Side-chain replacements in a minibinder against an LppP/LprE family lipoprotein

The target was an LppP/LprE family lipoprotein: MEPILGKGDGCELPASAVCWLTDHPQPGIVLVEFVDTHGRPHQLVGKSAYFGGELVPTSTYPRPTTIQCTIEDINDDIATVSTWWLTGGPDRTPFIFEVRRDILGSTDRHPPSI

The starting binder was: MNNEELEKRVNDVKLEVKKGLGGVSARTIALQFDPEDEPYIVVYEVTLKDGKKLLVAVFLDEEGNVLHTAVH

Predicted complex (target, then binder):
Amino acid sequence: MEPILGKGDGCELPASAVCWLTDHPQPGIVLVEFVDTHGRPHQLVGKSAYFGGELVPTSTYPRPTTIQCTIEDINDDIATVSTWWLTGGPDRTPFIFEVRRDILGSTDRHPPSI
Amino acid sequence: MNNEELEKRVNDVKLEVKKGLGGVSARTIALQFDPEDEPYIVVYEVTLKDGKKLLVAVFLDEEGNVLHTAVH
């Protein structure tokens, strides 16, 4: 029986690593994008270690990756997820997205540990 | 700097980046805070006359000075 993802669980949101932007700061900065449940594209920029897979400067881009998220709410087939590790905008608030719940991967029944 | 000063500086840099690359338009696609390095990270998408798009990452200090620029 597959675990059922719910509020408070960690999850992995499938995304595309579009390009390697720069080698600094270490380990390097990548641009990642995905499309939310409303068809709206989103871009996140961050250290390569925050994304799934082994992203390196010499990889072929674009390539599949994942974004680590926390599930904030589930309503029918839509999950609201947030990035706990990245903030943006002038108010420095976490990013929040609405995505289809069925595309989310479980990492375990617990938030990612390391 | 405060939120209004940051927004103005981000827009000013966008215009300078667009002009420097000969772009016909530019938009801000990310404004992010990296807590480990203190700089603001801003990414612009610059559209050129032929429709080609370039990504420009700009790192700003707390006073809005450009620390580093990377073009992709």

Every structure and binding effect below came from computation, so treat them as plausible predictions that were never measured.

The first mutant carried E7K, F33Y and L55I. In the starting binder, helix residue E7 touched target P90, while strand residues F33 and L55 lay against target R92 and L21, respectively. Predicted binding held about level, so the starting design remained the reference. Y33 kept a backbone hydrogen bond to target T87 and reached G89 and P90, but K7 lost steady contact and I55 only grazed the target. Gains and losses may have cancelled.

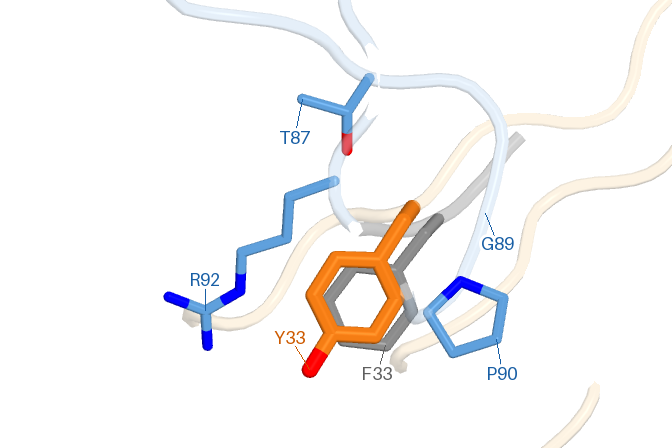
F33Y near target T87, G89, P90 and R92, with the old side chain gray, the new one orange and target residues blue. These views use one predicted model apiece and draw its polar contacts as dashes; the text counts only contacts that most of the models share.

Next came Q32I, Y40S and V43I in the first two strands. Q32 had hydrogen-bonded to the backbone of target V45, V43 had rested against that valine, and Y40 had bonded to target R92. The predicted result was a loss relative to the reference. No reliable bound arrangement emerged, so the removal of those hydrogen bonds is only a possible cause.

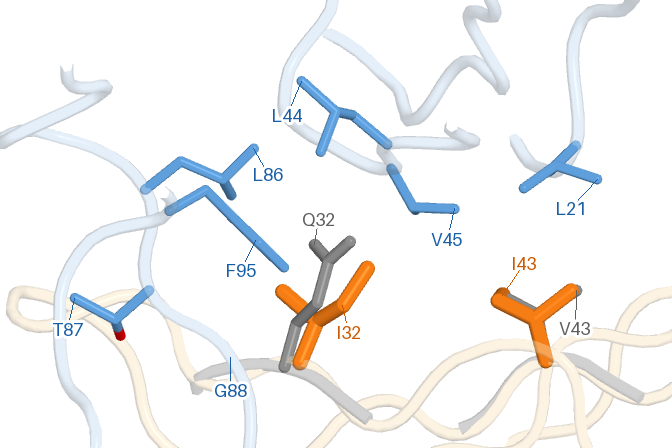
Q32I and V43I with target V45, L86 and F95.

R27E, H68D and H72K changed a first-strand residue with no steady contact and two fourth-strand histidines, H68 skimming target T22 and H72 touching target C19. Neither mutant nor reference was the clearly better predicted binder, and the reference stayed. K72 kept the C19 contact and bonded to the backbone of target W20, while neither new acid engaged the target, probably leaving the interface much as it was.

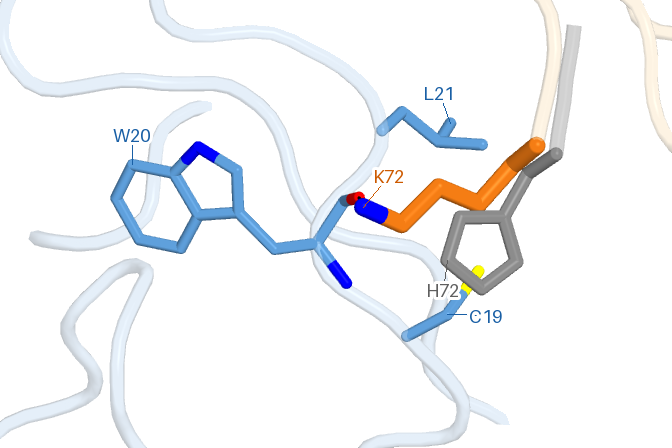
H72K beside target C19, W20 and L21.

N3R was then paired with F33Y. N3, in the first helix, had touched target P90 and hydrogen-bonded to D91, and F33 had leaned on target R92. Predicted binding improved greatly, and this became the reference. R3 formed a salt bridge with target D91, and Y33 spread across target G89, P90 and R92. Since F33Y had already appeared without a net gain, the charge pair is the likelier contributor, though it was not isolated.

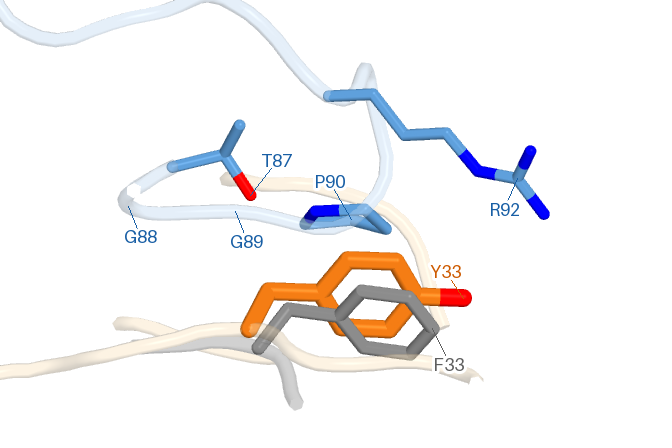
F33Y against the target loop from T87 to R92.

D34E and H68R followed. D34, on the first strand, had a salt bridge to target K47 and a hydrogen bond to Y50, while H68 brushed target H24. The computed result was a gain, and both replacements were kept. E34 lay against both of its predecessor's partners, and R68 settled on target H24 and bonded to its backbone. The longer side chains may have reached these surfaces more comfortably.

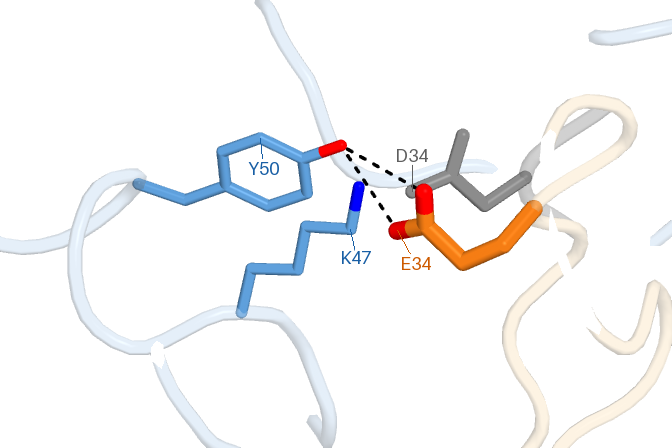
D34E with target K47 and Y50.

Y33F and R68H restored two starting residues, where Y33 had covered target G89, P90 and R92 and R68 had held target H24. Of the two designs, the reference was by far the better predicted binder. F33 shifted toward target T87 and G88, and H68 bonded to target T22 instead. Leaving H24 may have been costly, but the two reversions could not be separated.

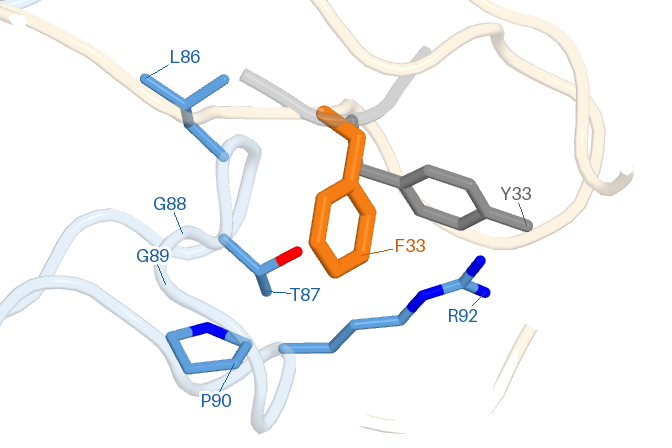
Y33F with target T87, G88, G89, P90 and R92.

A30F and Q32M both altered the first strand. A30 had sat against target L44 and V45, and Q32 by now bonded to the backbone of target W85 and T87. Predicted binding worsened sharply, and the binder could not be placed with confidence. A phenyl ring may not fit where a methyl group sat, and methionine cannot reproduce an amide's hydrogen bonds.

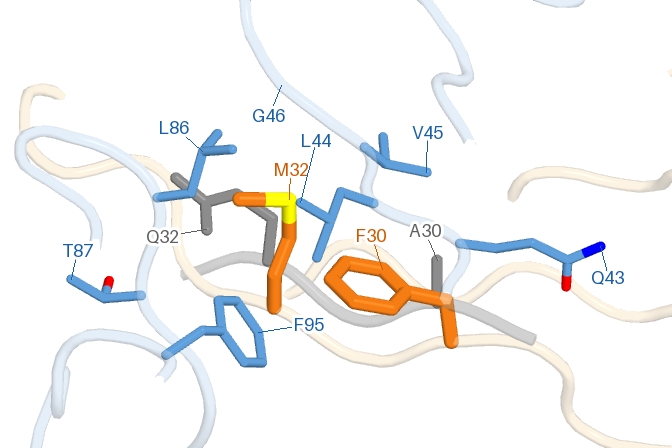
A30F and Q32M near target L44, V45, L86 and T87.

Another mutant combined A30T with D37Y. A30 had touched target L44 and V45, and loop residue D37 had touched target P25 and paired with K47. The prediction was a large loss against the reference. T30 retained only V45, while Y37 touched both former partners but had no charge to offer the lysine. The missing salt bridge and a branched side chain at position 30 are both plausible causes.

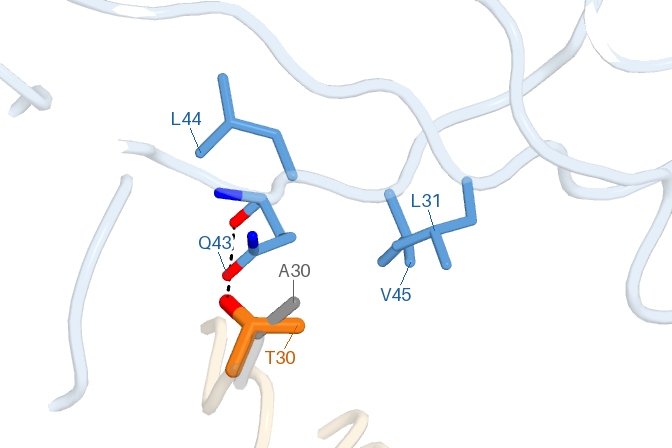
A30T beside target Q43, L44 and V45.

I29Q and L55M replaced two strand residues that both touched target L31, with binder I29 also reaching target Q43. The reference was predicted to bind much better than this mutant. Q29 kept only Q43, and M55 made glancing contact with target L21 and L31. This suggests that the leucine patch benefited from close hydrophobic cover.

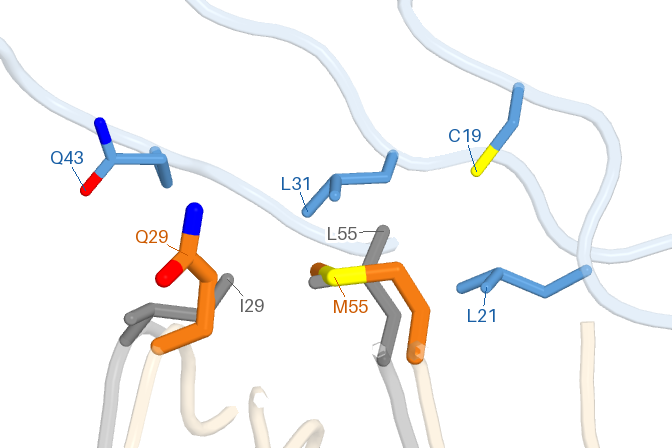
I29Q and L55M with target L21, L31 and Q43.

F59I and H72Q came next. F59, on the third strand, had rested on target T22, and H72 had bonded to the backbone of target W20. Modelled binding fell steeply. I59 touched target P25 instead, and Q72 hardly reached target C19, W20 or L21. Losing both rings may have loosened the hold on that target strand.

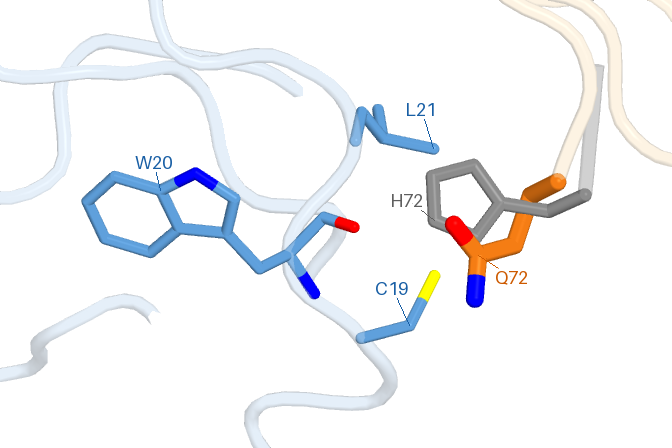
H72Q beside target C19, W20 and L21.

Q32S, Y33F and E38R were tried together. Q32 had bonded to target W85 and T87, Y33 had covered target G89, P90 and R92, and second-strand E38 had skimmed target P25. The computed outcome was a large loss. S32 bonded to the backbone of target V45, F33 gave up G89 and P90, and R38 ended up near target R92. Repulsion between the arginines is a reasonable suspect.

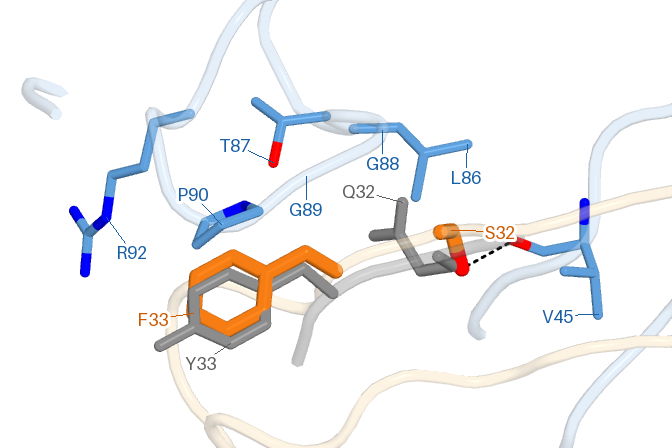
Q32S and Y33F with target V45, L86, T87 and R92.

P35A and H72Y changed a loop proline that grazed target R92 and the histidine bonded to target W20. The reference was the far stronger predicted binder. A35 stayed marginal, and Y72 moved its backbone bond to target L21. Several first-strand contacts disappeared as others formed, so the larger ring or a more flexible loop may have shifted the fit.

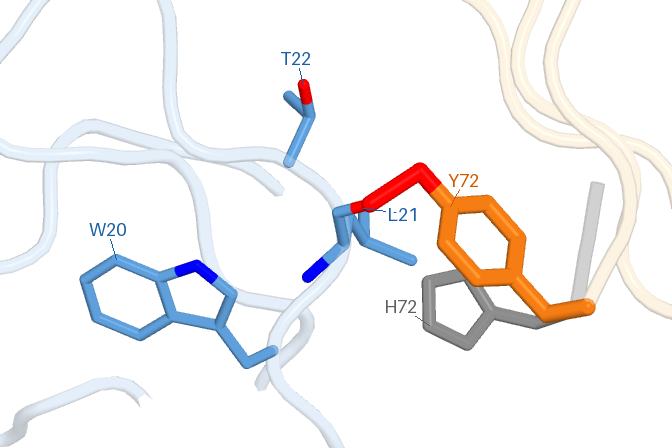
H72Y near target W20, L21 and T22.

A30I and Q32N revisited the alanine against target L44 and V45 and the glutamine bonded to target W85 and T87. Predicted binding dropped heavily. I30 added target F95 and N32 bonded to the backbone of target V45, so local contacts do not explain the result. Binder E34 lost its contact with target K47 and its bond to Y50, hinting that extra bulk displaced the strand.

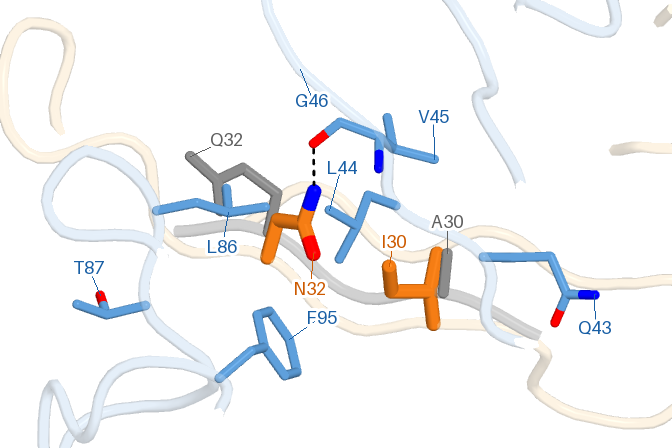
A30I and Q32N with target L44, V45, L86 and F95.

Y33F was next combined with P39S and H72K. Y33 had covered target G89, P90 and R92, second-strand P39 had no steady contact, and H72 had bonded to target W20. The prediction was a gain, making this the reference. F33 lay on target R92, S39 stayed off the interface, and K72 touched target C19. Elsewhere, binder E62 gained a salt bridge to target R92 and binder F59 reached target P25 and I29, so the benefit may have been indirect.

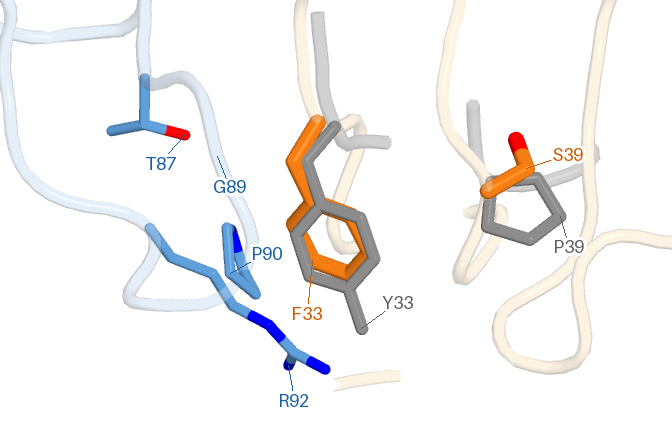
Y33F and P39S with target T87, G89, P90 and R92.

Q32S then appeared with E36R. Q32 had touched target V45 and L86 and bonded to W85 and T87, while loop residue E36 had paired with target K47. The mutant was the better predicted binder and took over as reference. S32 bonded to the backbone of target V45, and R36 had no steady contact. Binder L31 gained a backbone hydrogen bond to target G89, so closer backbone pairing may have outweighed the lost salt bridge.

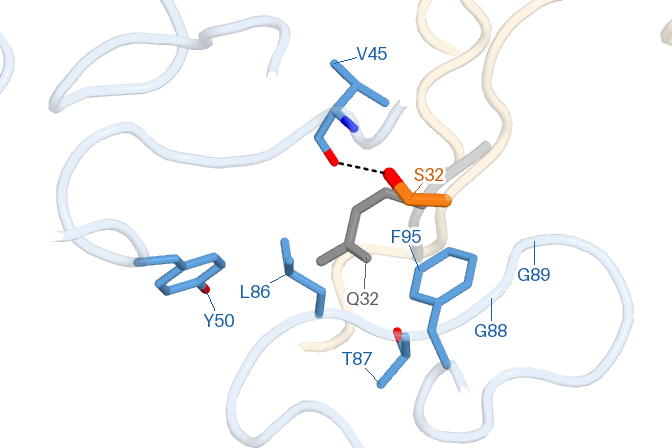
Q32S among target V45, L86, T87 and G89.

F33Q and E34V replaced the ring against target R92 and the glutamate against target K47 and Y50. Predicted binding worsened. Q33 kept the backbone bond to target T87 and added a bond to the R92 backbone, but V34 lost Y50 and scarcely reached K47. Valine was probably too short and nonpolar there, though the binder's backbone bond to target G89 also vanished.

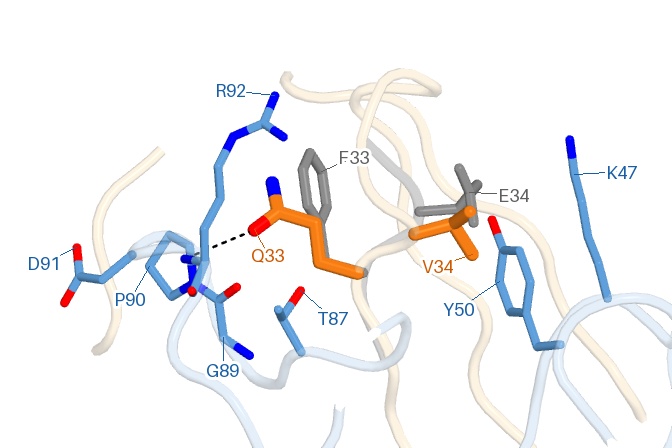
F33Q and E34V with target K47, Y50, T87 and R92.

V43H and K72W changed residues resting on target V45 and C19, respectively. The computed result was a large loss relative to the reference. With no dependable complex to inspect, one can only guess that a polar ring suited the valine contact poorly or that tryptophan was too bulky.

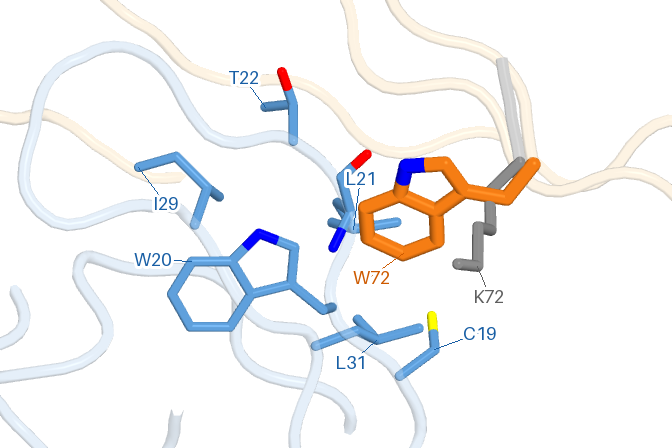
K72W laid onto the earlier design's pose, near target C19, W20 and L21.

F33H, D37T and K72Y altered the contacts of F33 with target T87 and R92, D37 with target P25 and K47, and K72 with target C19. The reference was predicted to bind far better. The mutant docked differently, with H33 disengaged, T37 brushing target Q43, and Y72 on target V45 and F95. Changing three anchoring points together probably undermined the original arrangement.

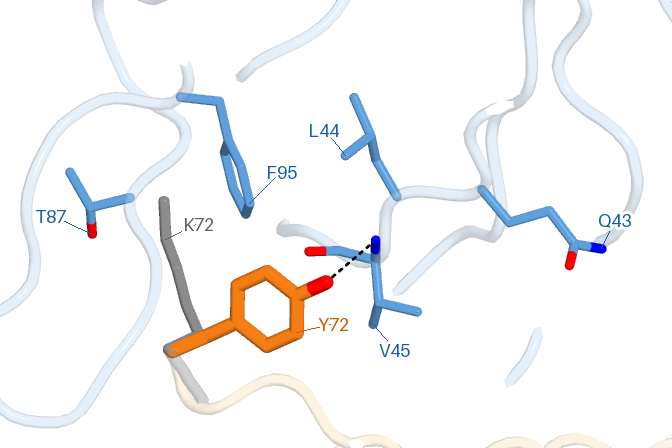
K72Y near target V45 and F95, with the old binder laid onto the new pose.

The best design overall carried N3R, Q32S, D34E, E36R, P39S, H68R and H72K. It had a confidently modelled interface and was predicted to bind far better than the start: MNREELEKRVNDVKLEVKKGLGGVSARTIALSFEPRDESYIVVYEVTLKDGKKLLVAVFLDEEGNVLRTAVK

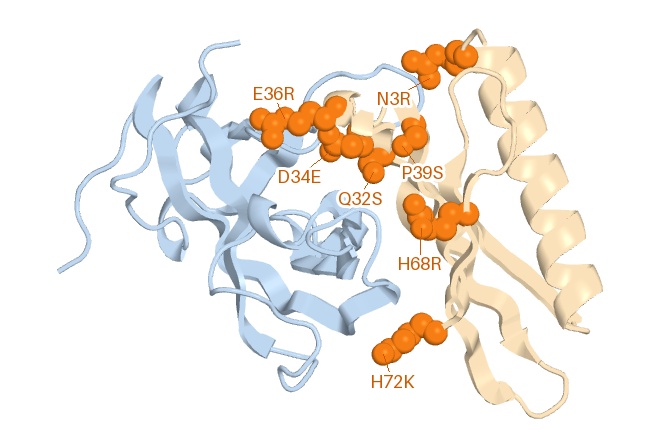
The final complex, with the target pale blue, the binder pale orange and side chains that differ from the start as orange spheres.

Taken together, the predictions favored a binder whose first strand pairs its backbone with target G89 and T87 through positions 31 and 33. Position 33 accepted phenylalanine or tyrosine, and position 32 serine or glutamine, depending on the accompanying replacements. Position 30 did best as alanine. Hydrophobic residues at binder positions 29, 43, 55 and 59 were retained throughout, the last three covering target V45, L21 and the patch around T22.

Around that core, the predictions favored complementary charges, with binder R3 facing target D91, binder E34 and D37 near target K47, and binder E62 facing target R92. Long basic side chains at 68 and 72 suited target H24 and C19. Because replacements always came in groups, each preference is an inference. With that caution, the predictions argued against larger residues at 30, polar ones at 29 or 43, removing the acid at 34 or 37, placing a positive charge near target R92, and tyrosine or tryptophan at 72.